# Designing a minibinder against ribosomal protein bL17

The surface this binder covers on large ribosomal subunit protein bL17, from the Parcubacteria group, combines an exposed strand, a neighboring helix and a loop near the C-terminus. It is rich in lysine and arginine, with hydrophobic side chains between helix and strand.

Target sequence: MRKLKKGKKFSRKRDQRRALLRNLSVELFSHGRIKTTEAKAKELRRFAEKFITTAKKGDLASRRRLLKFLPKKTVQKLFQEIAPRYAERKGGYTRIIKLEPRRSDSSKMALIELIK

Starting binder, 71 residues: MSDEEKAFELLEELAKVFGDLGDIVIAYSDDPEKPYFVVAVAGEGPKKFSDFEEFKEYVKEVIEEGRKEQQ

The predicted pose of the binder on its target:
Amino acid sequence: MRKLKKGKKFSRKRDQRRALLRNLSVELFSHGRIKTTEAKAKELRRFAEKFITTAKKGDLASRRRLLKFLPKKTVQKLFQEIAPRYAERKGGYTRIIKLEPRRSDSSKMALIELIK
Amino acid sequence: MSDEEKAFELLEELAKVFGDLGDIVIAYSDDPEKPYFVVAVAGEGPKKFSDFEEFKEYVKEVIEEGRKEQQ
Repeated sequence: MRKLKKGKKFSRKRDQRRALLRNLSVELFSHGRIKTTEAKAKELRRFAEKFITTAKKGDLASRRRLLKFLPKKTVQKLFQEIAPRYAERKGGYTRIIKLEPRRSDSSKMALIELIK
Repeated sequence: MSDEEKAFELLEELAKVFGDLGDIVIAYSDDPEKPYFVVAVAGEGPKKFSDFEEFKEYVKEVIEEGRKEQQ
């Protein structure tokens, strides 16, 4: 892979965005439902479902991998509660419900929630 | 105007400074009448508030600090 001349600059922005989405994933797993912008909900869905898929593997390597990115309490919930609910699913662990904007010029909002 | 609506107006101001590297979300547990207000910006972990006025004052500080960094 060829590095860009300012690869550290791009890596910092990419890492910052990924850290933000990981933090929002923690809120989704902790609370089950969050309201945010539609664009962010769609990005968050991709992140959160990857974490759930990893947790479904159930092995020690997957647990160690998740602990690198998520708090212990969240990883524990993923393995003990969230992943077992989706043992028979191959994806689609979340639902996005679009909300009417308050005004036509307001950001589009959405609820994202774990499917029960 | 509800606290949730006020929170998303603060998001508009936050986005002027942080773009897609800042967000405000409303988190719901078992009681939808008791939401949490969450602000997350790149480089800091999320900060969660059950009290809207504390949340508002914190978000204003984050916005002001971000504006100083733009100068």

At the outset, the binder's first strand paired with the target's strand, through backbone hydrogen bonds from I26 to target K35 and from Y28 to target R33. Acidic binder residues formed salt bridges around this pairing.

All structures and binding effects here were computed, and none was measured. Each design was built on the best so far, the incumbent, and compared with it. Substitutions always refer to the binder.

## 1. E5R/I26E

E5R/I26E was predicted to weaken binding greatly. The binder no longer had a reliable pose. E5, in the first helix, had formed a salt bridge with target R102, which an arginine would likely repel. I26E put a charge into the paired strand and removed a β-branched residue suited to that conformation. Either could have been responsible.

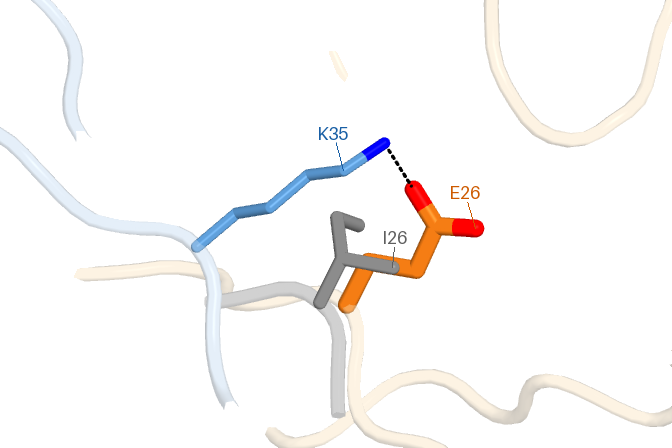
I26E near target K35, with the old side chain gray, the new one orange and target residues blue, as in all close-ups. Each close-up shows one of several predicted models, with close polar atoms joined by dashes; the text counts only contacts that most of the models share.

## 2. D20L/D23S/V25P/S29L

This combination was far inferior by the score. No pose could be assigned with confidence. Loop residue D20 had formed a salt bridge with target R17, D23 had hydrogen-bonded to target T36, and V25 had rested against target L24, I34 and T36. S29 had only grazed target H31. Removing acids beside a basic surface and putting proline into a strand were both plausible causes.

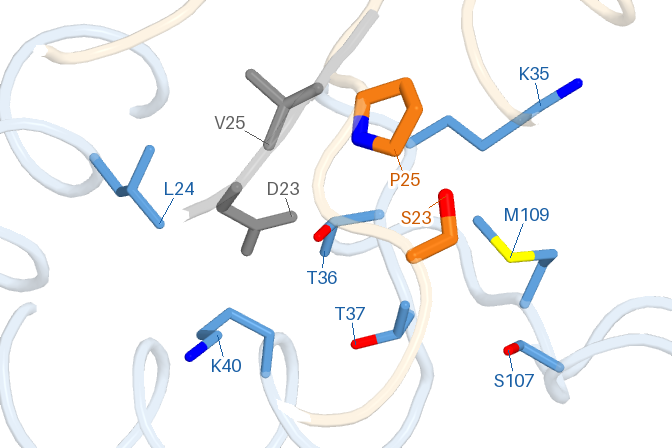
V25P and D23S laid onto the earlier design's pose, near target L24, T36 and K40.

## 3. L21N/A27V/Y36F/V38I

L21N/A27V/Y36F/V38I was computed to be unfavorable. Loop residue L21 had lain against target Q16 and R17, whereas asparagine hardly reached Q16. V27 added target E27 and I34 to its contact with H31, while F36 and I38 kept their predecessors' partners. However, the pose shifted, breaking the D20 salt bridge and Y28's backbone bond to target R33, which may have outweighed the added packing.

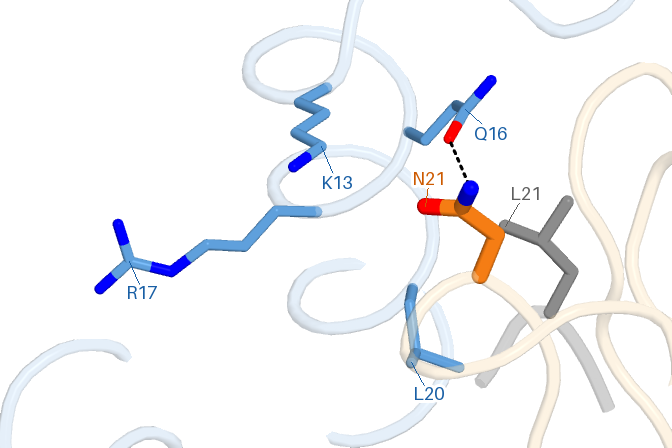
L21N beside target K13, Q16, R17 and L20.

## 4. I24M

I24M alone was predicted to be very harmful. The model could not place the binder confidently. I24, in the first strand, had only brushed target K35 and T36, so its contacts do not explain the result. Perhaps a long, unbranched side chain supported the strand less well.

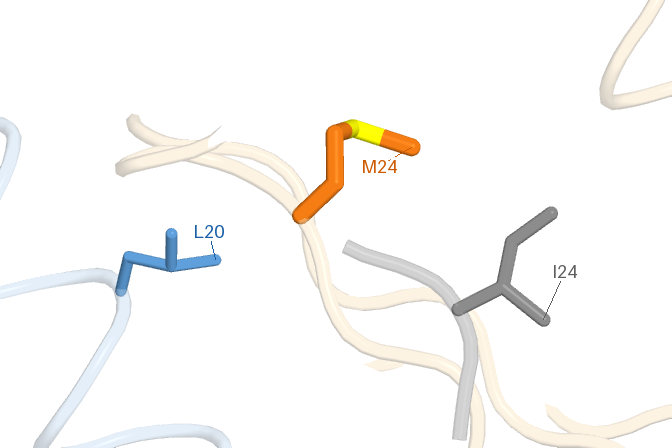
I24M laid onto the earlier design's pose, near target L20.

## 5. A27K

With A27K, predicted binding weakened sharply. The pose became uncertain. The small A27, in the paired strand, had sat against target H31, and there was probably too little room for a long, charged lysine.

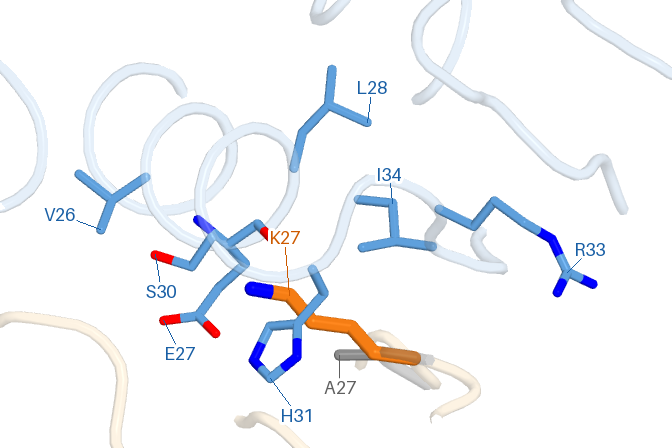
A27K laid onto the earlier design's pose, near target E27, H31, R33 and I34.

## 6. I26V/P46K

The I26V/P46K design was inferior by the score. V26 retained the backbone bond to target K35. In a binder loop, P46 had touched target N23, and the lysine instead formed a salt bridge with target E27. Binder K48, already paired with that glutamate, lost its hydrogen bond to target H31. The new charge pair thus brought no net gain alongside the valine.

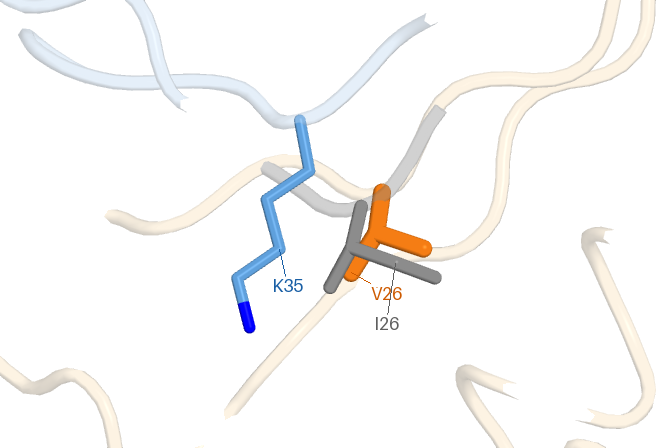
I26V beside target K35.

## 7. I26V/K48P

I26V/K48P was predicted to weaken binding. The backbone bond at position 26 again survived, but proline in the third strand gave up K48's salt bridge with target E27 and hydrogen bond to H31. Those losses offered a reasonable explanation, though the valine could also have contributed.

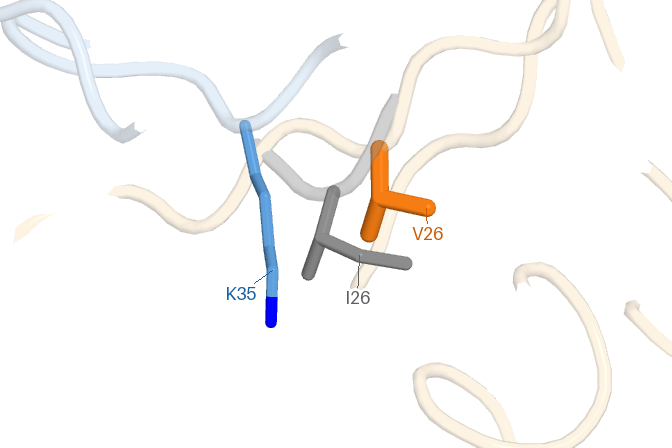
Position 26 after I26V, with target K35.

## 8. V25Q/G45A

The computed effect of V25Q/G45A was unfavorable. No dependable pose emerged. V25 had faced target L24, I34 and T36, a largely nonpolar patch where glutamine's amide would probably be poorly accommodated. G45 had scarcely met target N23, but replacing a loop glycine can strain a backbone, so the cause remained open.

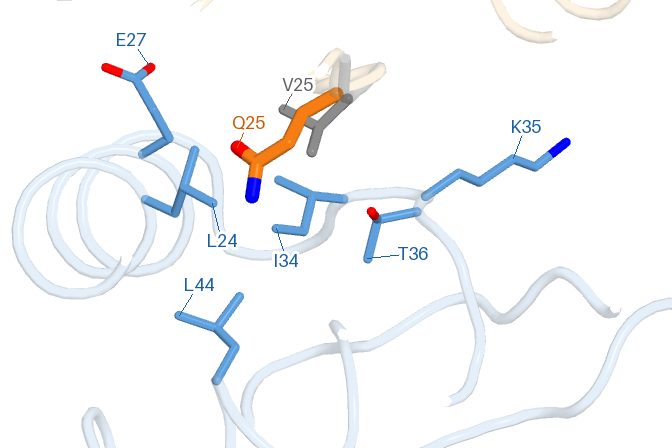
V25Q among target L24, E27, I34 and T36.

## 9. E5D/V25I/E44G/Q70N

E5D/V25I/E44G/Q70N was superior by the score and became the incumbent. I25 kept valine's partners and also reached target E27. D5 still lay against target R102 but lacked the salt bridge. Loop residue G44 made a glancing contact with target N23, and position 70 stayed off the interface. Fuller packing at 25 was a plausible source of the gain, although it was not isolated.

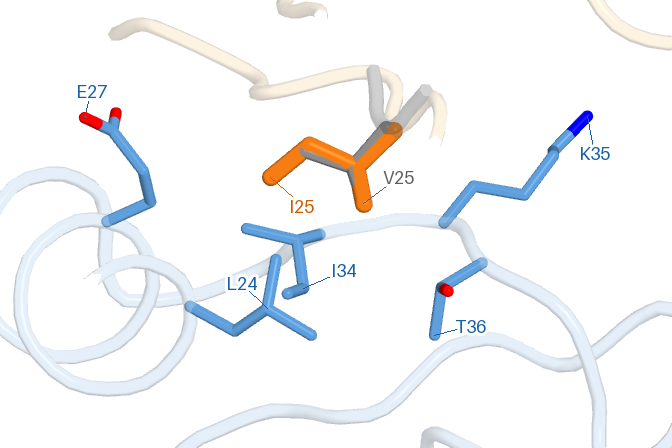
V25I among target L24, E27, I34 and T36.

## 10. F8L/I26R

F8L/I26R was computed to be strongly unfavorable. The binder lost its well-defined pose. F8, in the first helix, had covered target K35, T36 and M109, a surface leucine would probably fill less well. I26 had packed against target K35, so arginine there brought like charges together. The two effects could not be separated.

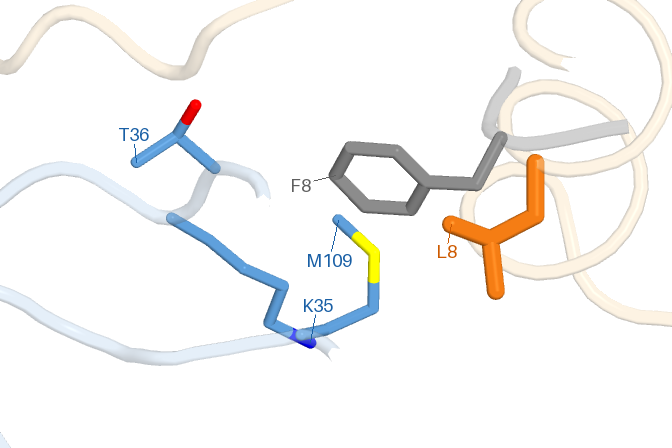
F8L laid onto the earlier design's pose, near target K35, T36 and M109.

## 11. I25F

I25F was predicted to strengthen binding and was carried forward. Isoleucine had contacted target L24, E27, I34 and T36, while the ring lay against N23, L24, E27 and I34, extending along the target's helix. Binder D23 gained a salt bridge with target K40, and L21 lost contact with target R17. This single substitution suggested that the patch had room for a broader hydrophobic group.

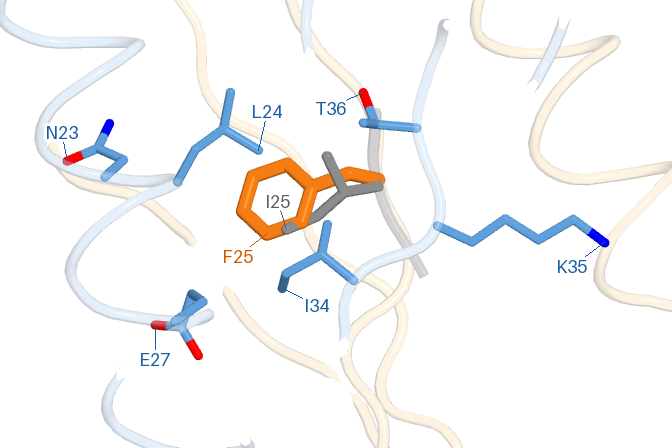
I25F among target N23, L24, E27, I34 and T36.

## 12. A15K/I26V/P32S/K48R

A15K/I26V/P32S/K48R fell far below the incumbent by the score. K15 made no lasting contact, S32 lost proline's faint touch on target R33, and V26 kept its backbone bond but no longer packed against target K35. R48 preserved the salt bridge with target E27 without the hydrogen bond to H31. Binder Y36 gained hydrogen bonds to both, but E9 and E12 lost salt bridges with target R103, and E12 came near target D105. Poorer charge pairing may have contributed.

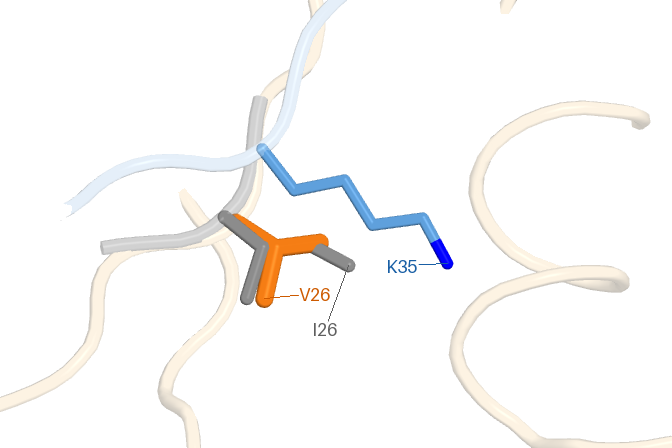
The I26V substitution next to target K35.

## 13. I24V/S29P

I24V/S29P was predicted to be helpful, making it the new incumbent. Position 24 had no stable target contact before or after. Just past the paired strand, P29 packed against target H31, which serine had only skimmed. Binder Y36 gained hydrogen bonds to target E27 and H31, although contacts from F25 to target I34, A27 to target H31 and E12 to target R103 lapsed. Proline may have stiffened the loop, but neither substitution was tested alone.

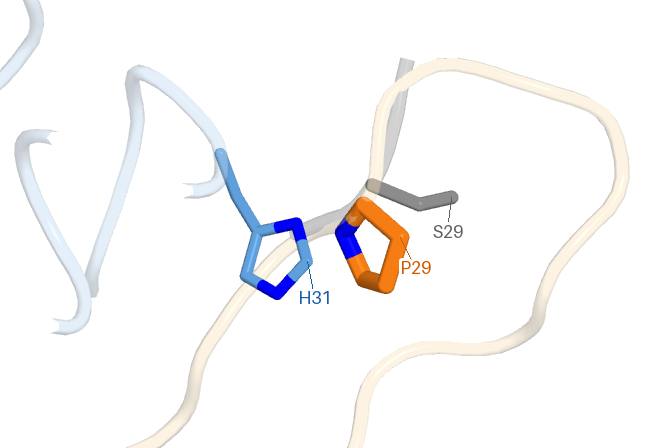
S29P beside target H31.

## 14. M1D/L11E/L21N/N70R

The prediction for M1D/L11E/L21N/N70R was much weaker binding. In the first helix, E11 formed salt bridges with target K40 and R102, where leucine had only grazed target T37. Yet N21 traded leucine's packing on target K13 for marginal contacts, and binder E9 lost its salt bridge with target R103. D1 and R70 had no steady partners. The loss of two leucines may have cost more than the new charge pairs returned.

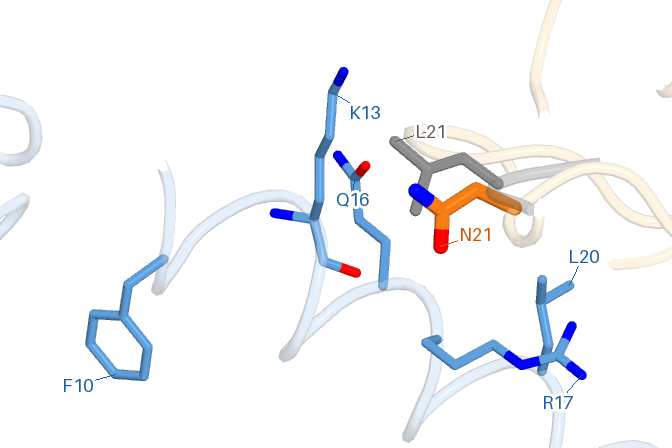
L21N near target F10, K13, Q16, R17 and L20.

## 15. I26V

On its own, I26V was predicted to be harmful. The backbone bond to target K35 persisted, but the packing against that lysine disappeared. Isoleucine's extra carbon apparently mattered, which suggests that valine also burdened the earlier combinations containing it.

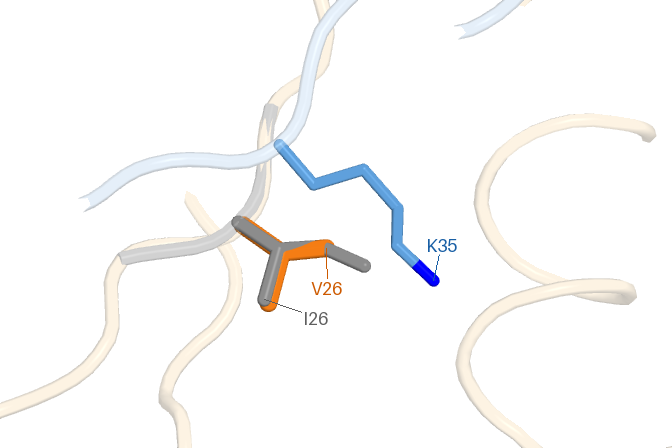
I26V with target K35.

## 16. A42Y/P46L/E65L/E69G

This set of substitutions was inferior by the score. In the loop, Y42 added target A19 to alanine's contact with Q16, and L46 touched target N23 as proline had. Positions 65 and 69, in the second helix, stayed clear of the target. Binder F8 and E12 gained contacts with the target's R102 loop, but the salt bridges from E9 to target R103 and D20 to target R17 broke, perhaps offsetting the gains.

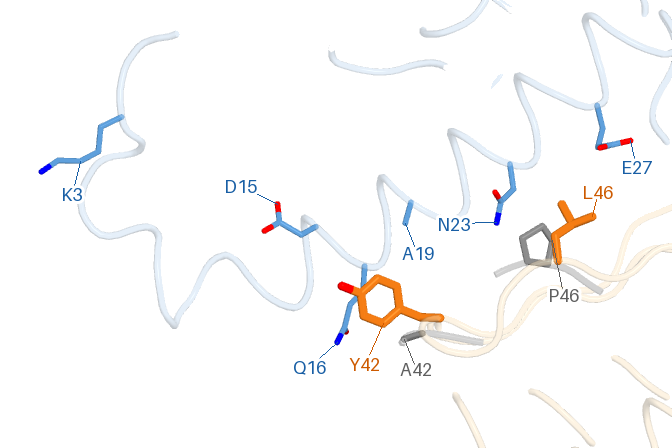
A42Y and P46L near target Q16, A19, N23 and E27.

## 17. E69A

E69A was predicted to be harmless, with no clear gain, and the incumbent stayed. Neither side chain at this second-helix position held a steady target contact, consistent with the neutral result.

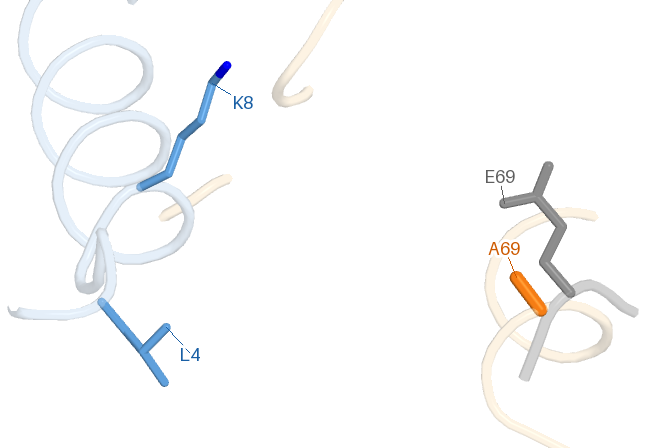
E69A with target L4 and K8.

## What the predictions favor for this target

The best design overall was design 13, carrying E5D/I24V/V25F/S29P/E44G/Q70N relative to the start. It was far superior to the start by the score, with a confidently modelled interface.

Final binder: MSDEDKAFELLEELAKVFGDLGDVFIAYPDDPEKPYFVVAVAGGGPKKFSDFEEFKEYVKEVIEEGRKENQ

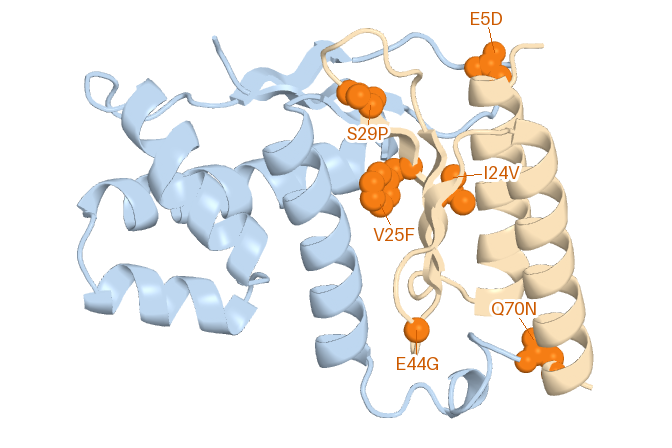
The final complex, with the target pale blue, the binder pale orange and side chains that differ from the start as orange spheres.

The predictions favor an intact strand pairing, with binder I26 and Y28 bonded to the backbone of target K35 and R33. Position 26 did better with isoleucine than valine. Position 25 preferred a large hydrophobic side chain against target L24 and its neighbors, with phenylalanine the best tried. Position 27 appeared to need a small residue, and position 24 a compact, β-branched one.

Around that core, the best model had F8 against target M109, L21 against target K13, and P29 and Y36 against target H31. Binder acids E4, E9, E12, D20 and D23 paired with target K35, R103, R102, R17 and K40, respectively, while binder K48 paired with target E27. These roles rest on modelled contacts and combined substitutions, so they are less certain.

The predictions argue against charged residues at 26 or 27, methionine at 24, and probably proline or glutamine at 25. They also discourage giving up existing packing for extra salt bridges.